Side-chain changes in a minibinder against archaeal Nob1

The surface this binder covered on the archaeal endoribonuclease Nob1 was a largely hydrophobic helical patch, bordered by loops, a short strand and a few charged side chains. The binder was an 80-residue minibinder with two helices joined by a loop. All structures and binding outcomes here were predicted computationally, and none was measured.

Target sequence: MKYYIADTSLFIYRIKPPEVCITTPSVVAEIKDASSSLFFEVACSEHISIEPPNRKLRDEIEEIARKSGELEELSETDIDLLAKALEYRPLSIILTDDHHIQNIAKILNIPAEPINQKPIRETYQWINICTGCGKKVERRETCPDCGSPVRRKRERTIQS

Starting binder: QKRPPTPAFMRSMERTYRNFMALYDYMHEEAEKEVREAEQAGEPPEDVRQLAQDNQQEIDDFARNFPAYMQAELEAFQAQ

Structure prediction before any mutation:
Amino acid sequence: MKYYIADTSLFIYRIKPPEVCITTPSVVAEIKDASSSLFFEVACSEHISIEPPNRKLRDEIEEIARKSGELEELSETDIDLLAKALEYRPLSIILTDDHHIQNIAKILNIPAEPINQKPIRETYQWINICTGCGKKVERRETCPDCGSPVRRKRERTIQS
Amino acid sequence: QKRPPTPAFMRSMERTYRNFMALYDYMHEEAEKEVREAEQAGEPPEDVRQLAQDNQQEIDDFARNFPAYMQAELEAFQAQ
């Protein structure tokens, strides 16, 4: 039996998951940032198992990535996926188009299969938002549209 | 009128619950990490407090919606 470890792209591009599909909470959180309806579909799917990575195996992935010079190119989500795939070795297969994940998987002798879509990237930034109407505004104390106070908010965005 | 749960249905509900708990735990861990990182970056305390409140609201919304989903799935199964 093979265990498919799926990265964010599989879900964002709505590619049908294999029958034994495992992902991590960090992948699902990235989906939530892109689409709340897709997040719910994945979170409640009977065909997808959402499993946290083992902390010790994450440490092993970080060490291998550091030695190979890939650590700075891997997100926390990438490390989670690789650790989960390592947990299921030699029965795991990683579904990803990310070259850096593929490189680490190769070092680990874990098969990686492409999804054939653009990789997904998550970023964080501070924005200013109107507390009354919810619009993004420039750095101001009050909203130009409704006069409500403006506050800073940490926003997460997904880029492909 | 009401169809009793099958073992297959119960396994599906257990998987969904397990998925929920994994995400719920992650959201709490991530919220704590974001606050710690904002503090270490020197962000103003009022912005850090608001970040923590925003994250808690997301967690509360997630936890509120999940029981409603599970109840709807049970009702749909019973109507078959």

At the start, binder A22, L23 and Y26 lay on the patch, and binder N19 hydrogen-bonded to the backbone of target I48 and I50. The region around the binder's loop reached a second site, near target W126 and R152. Each trial was made on the best design so far, called the parent.

Trial 1 combined E37D and Y69M, which in silico did not alter affinity. On helix 1, binder E37 had only grazed target R154, and aspartate made no lasting contact. On helix 2, methionine took over the tyrosine's packing against target C44. The start remained the parent.

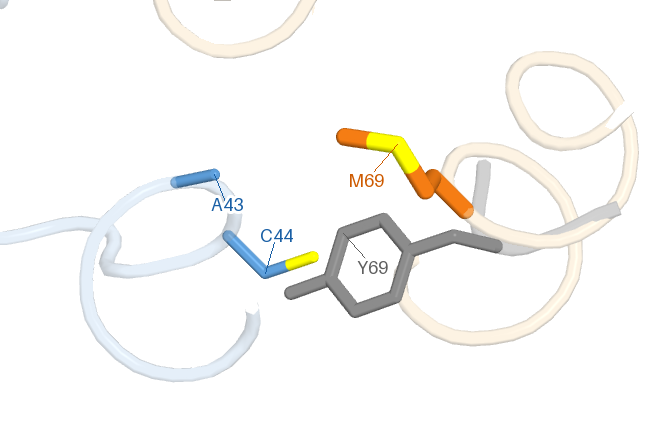
Y69M beside target A43 and C44, with the old binder overlaid on the new pose, the old side chain gray, the new one orange and target residues blue. Only one of the repeated predictions is pictured each time, with dashes for its possible hydrogen bonds; the text follows the consensus of the predictions, so the two can differ.

In trial 2, predicted binding after E43S remained comparable, and the change was not kept. This binder loop glutamate had formed a salt bridge with target R152 and both packed against and hydrogen-bonded to target W126. Serine lost all of that, suggesting that the second site contributed little.

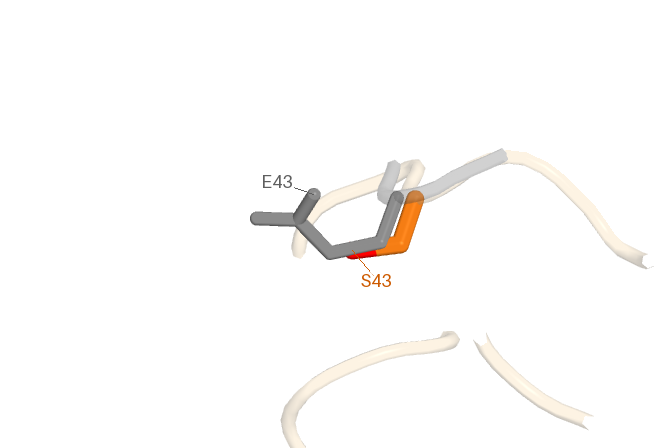
E43S, with no target residue near enough to draw.

Under trial 3's A22W, the modelled interaction was strongly disfavoured. The alanine on helix 1 had rested against target I50, while the tryptophan variant could not be placed reliably on the target. The likely reason was too little room for so large a ring.

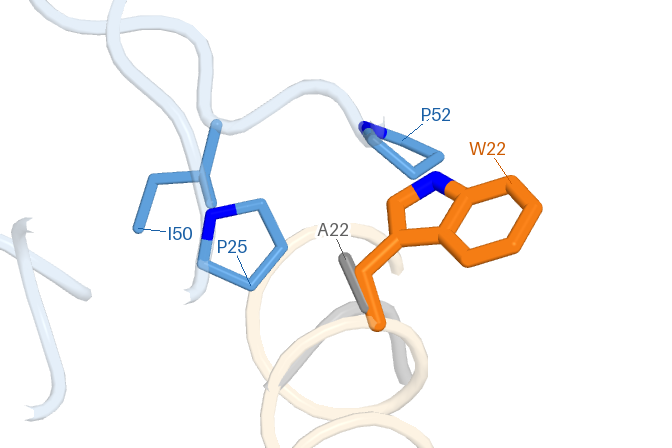
A22W with target P25, I50 and P52.

Carrying A38V and Y69M in trial 4, the binder matched the parent in predicted strength. Valine on helix 1 reached target W126 and R154, where alanine had no steady partner, and methionine touched target F40 as well as C44. Some packing was lost elsewhere, and neither change was kept.

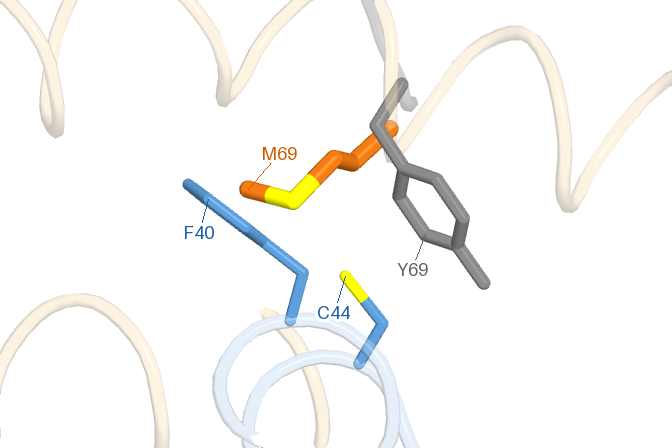
Y69M with target F40 and C44.

With T16S and A38G swapped in for trial 5, the design was expected to bind just like the parent, which stayed in place. Binder position 16, on helix 1, traded packing against target C44 for a hydrogen bond to its backbone. Binder position 38 held no stable contact as either alanine or glycine.

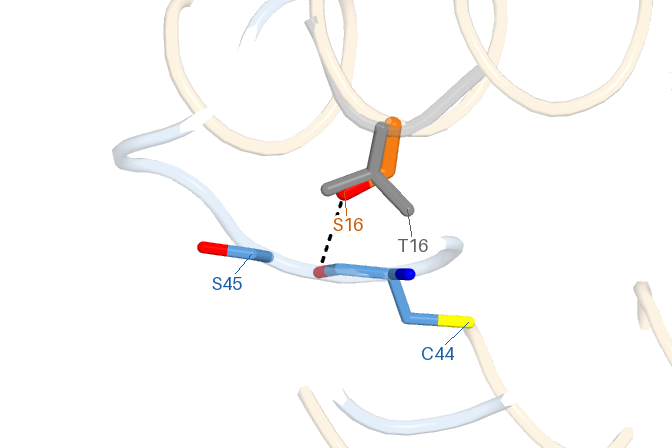
T16S with target C44 and S45.

Relative to the parent, trial 6's T16L did not alter the computed association and was set aside. Leucine lay against target C44 as threonine had, though the binder shifted and its S12 lost a hydrogen bond to target E46. Extra hydrophobic bulk here apparently brought no net benefit.

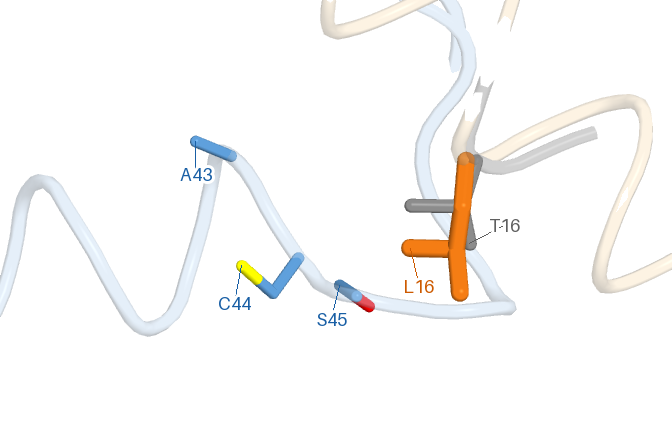
T16L with target A43, C44 and S45.

Trial 7 paired N19F with L23Y and lowered the predicted affinity. Phenylalanine gave up the asparagine's backbone hydrogen bonds and covered target V28, F39, A43 and I50, much of the leucine's former seat. Tyrosine lost target A43 and I50 and reached A29 and K32. Hydrophobic packing probably could not replace those hydrogen bonds, although neither helix 1 change was tested alone.

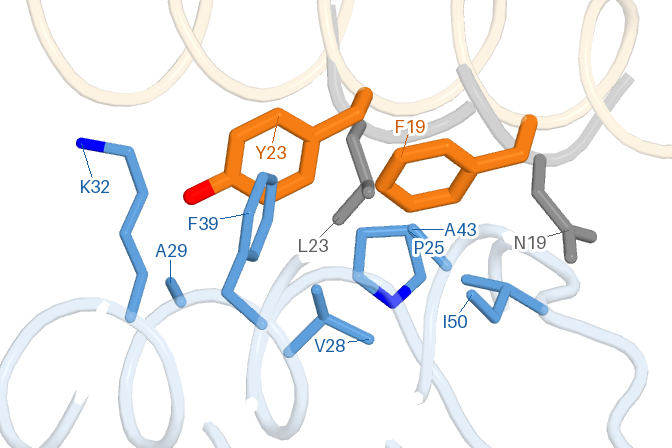
N19F and L23Y among target P25, V28, A29, K32, F39, A43 and I50.

After A22M and Y69V in trial 8, modelled binding deteriorated. Methionine extended beyond target I50 to P25 and P52, while valine touched target F40 instead of C44. Binder S12, R15 and N19 each lost a hydrogen bond to the target loop holding E46 and I48. As with A22W, crowding at binder position 22 was a plausible cause, but the valine may have contributed.

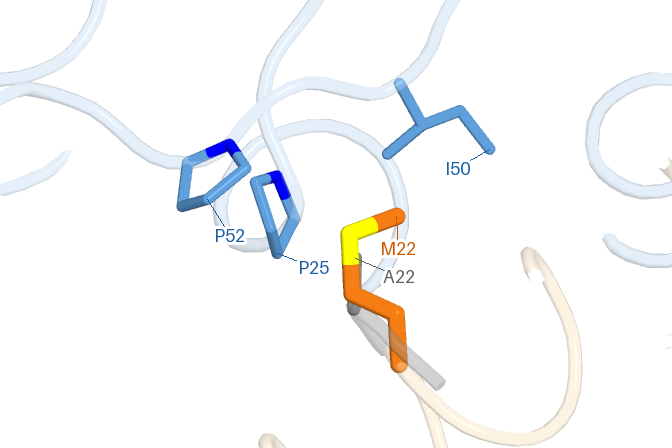
A22M with target P25, I50 and P52.

Under R15Q and T16K in trial 9, the interaction was predicted to be favoured, and this variant became the parent. Glutamine still lay against target E46 but lacked the arginine's bond to its backbone, and lysine kept the contact with target C44. Nearby on helix 1, binder S12 gained packing against target E46, and binder N19 gained a hydrogen bond to the backbone of target S45. The pair may have seated the helix better along this target loop, though neither change could be credited alone.

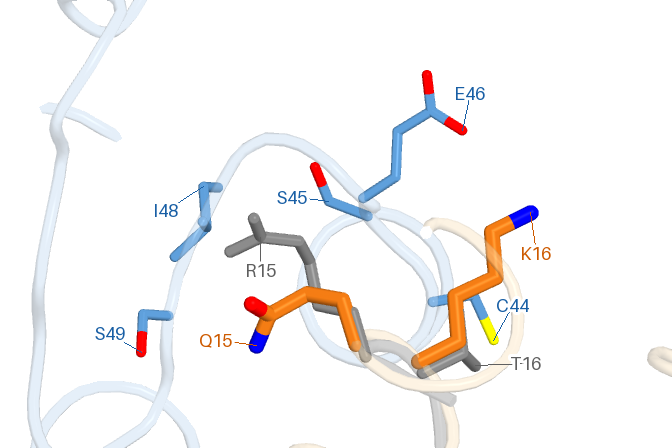
R15Q and T16K with target C44, S45, E46, I48 and S49.

Carrying L23K and E58K in trial 10, the binder formed a far weaker computed interaction than the parent and shifted position. Leucine had nestled among target P25, V28, F39, A43 and I50, whereas lysine only brushed F39. On helix 2, the charge reversal removed a salt bridge to target K32. Burying a charge is costly and like charges repel, so either change could have hurt.

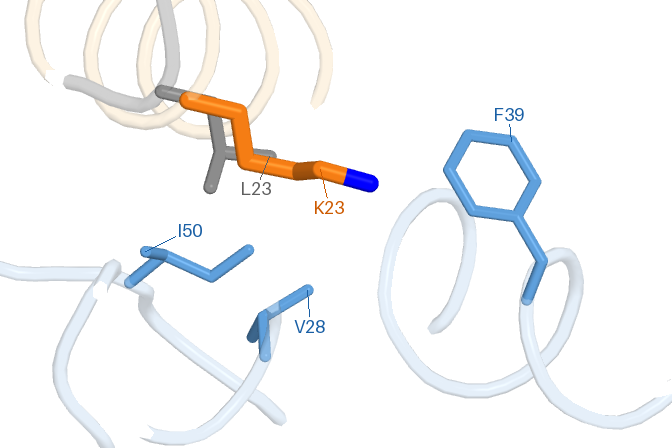
L23K with target V28, F39 and I50.

Swapping in Q71E for trial 11 left predicted binding just like the parent's, and the change was dropped. Neither side chain at this helix 2 position engaged the target steadily, so the added charge probably had little to act on.

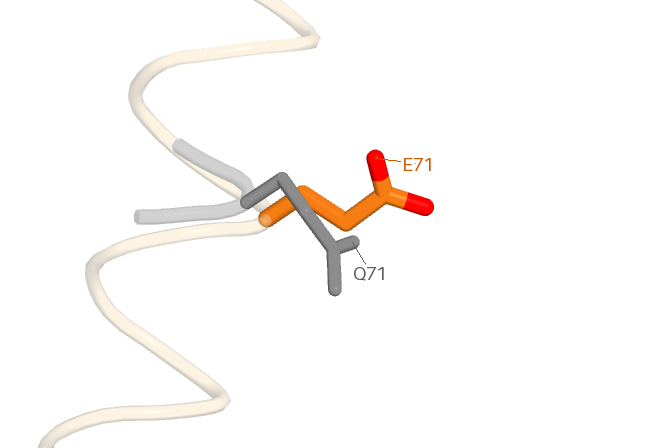
Q71E, with no target residue close enough to show.

Compared with the parent, trial 12's E43Q left the modelled association unchanged and was not adopted. The binder's loop lost its salt bridge to target R152 and the pose moved. As with serine here, the bridge appeared dispensable.

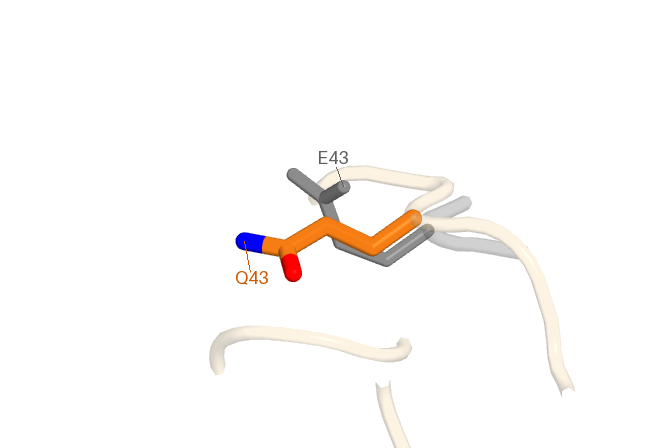
E43Q, with no target residue within drawing range.

Trial 13 introduced K16H and Y69V, which in silico left affinity about the same, so the parent stood. Histidine extended the lysine's packing from target C44 to S45 and E46 and hydrogen-bonded to the C44 backbone. Valine kept target C44 but lost F40, which the tyrosine touched in this parent. A gain and a loss may have cancelled, but tolerance of Y69V here cast more suspicion on A22M in trial 8.

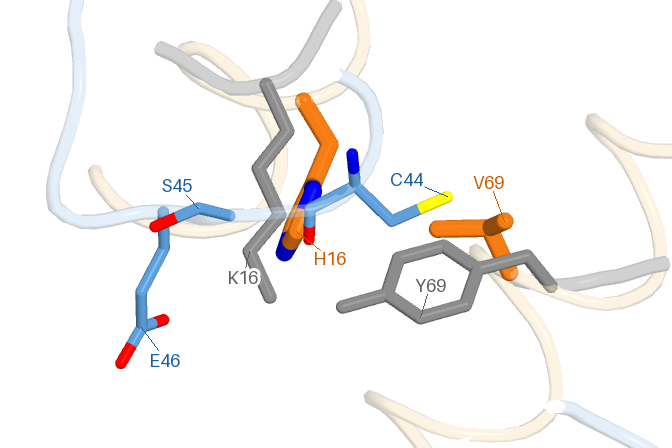
K16H and Y69V with target C44, S45 and E46.

Predicted binding after E30V and F62I in trial 14 remained comparable, and neither was carried forward. Binder position 30 on helix 1 had no persistent contact before or after. On helix 2, isoleucine preserved the phenylalanine's packing against target F39 and also reached K32, suggesting that an aromatic ring was not essential.

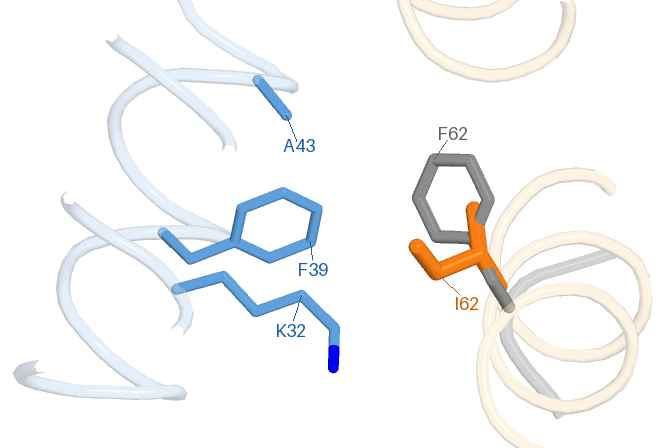
F62I with target K32, F39 and A43.

With K16F and A22M in trial 15, the computed interaction was heavily disfavoured. Phenylalanine spread from target C44 onto F40 and A43, and methionine again reached past target I50 to P25 and P52. The binder shifted, its S12 and Q15 lost their packing against target E46, and its N19 exchanged a backbone bond to target S45 for one to A43. The added bulk may have levered helix 1 out of its seat.

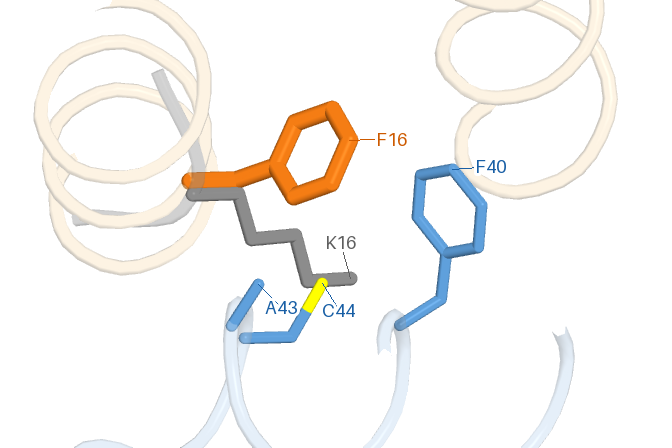
K16F with target F40, A43 and C44.

Carrying P67A in trial 16, the binder formed a stronger predicted interaction than the parent and replaced it. Neither proline nor alanine made steady contact with the target. The pose adjusted, however, bringing binder F62 onto target F40 and A43 and binder K16 onto target E46. Proline interrupts a helix's backbone hydrogen bonding, so alanine probably let helix 2 lie more regularly against the patch.

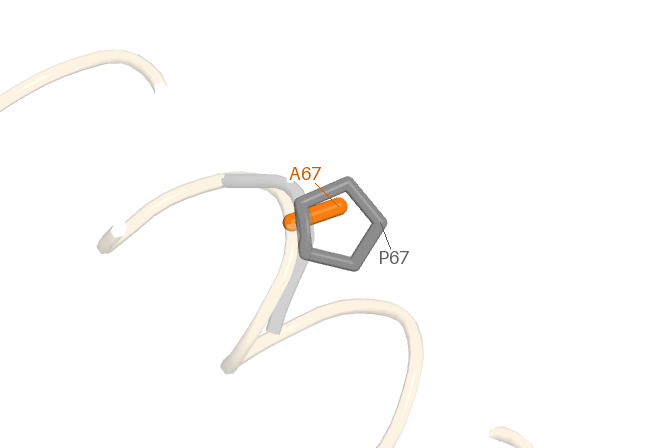
P67A, with no target residue near enough to appear.

The best design overall carried R15Q, T16K and P67A, and was predicted to bind far better than the start. Its confidently modelled interface no longer included the second site.

Final binder: QKRPPTPAFMRSMEQKYRNFMALYDYMHEEAEKEVREAEQAGEPPEDVRQLAQDNQQEIDDFARNFAAYMQAELEAFQAQ

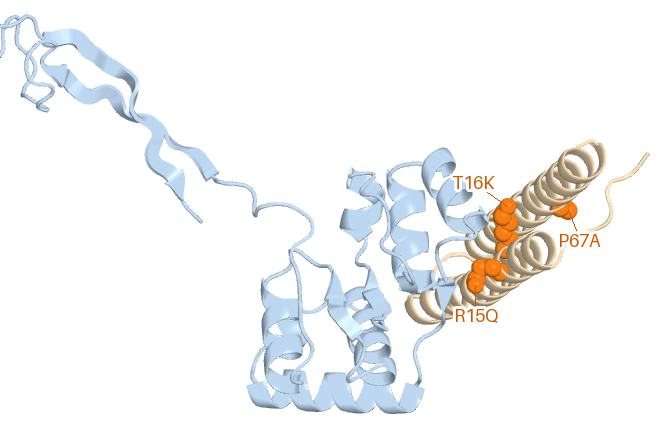
The whole final complex, with the target pale blue, the binder pale orange and the side chains changed by R15Q, T16K and P67A as orange spheres.

For this target, the predictions favoured a hydrophobic centre with a polar edge. On helix 1, that meant leucine at binder position 23 in the hydrophobic patch, a small alanine at 22 against target I50, and asparagine at 19 bonding to the target backbone. Binder Y26, never varied, covered target P25, S26 and A29, while binder S12, Q15 and K16 lined the edge at target C44 and E46. The preferred helix 2 had no proline at 67, placed hydrophobic side chains at 62, 66 and 69 over target F39, F40, A43 and C44, and kept binder E58 opposite target K32. The predictions went against variants with bulk at binder position 22, aromatics at both 19 and 23, or lysines at both 23 and 58, and were indifferent to contacts around target W126 and R152.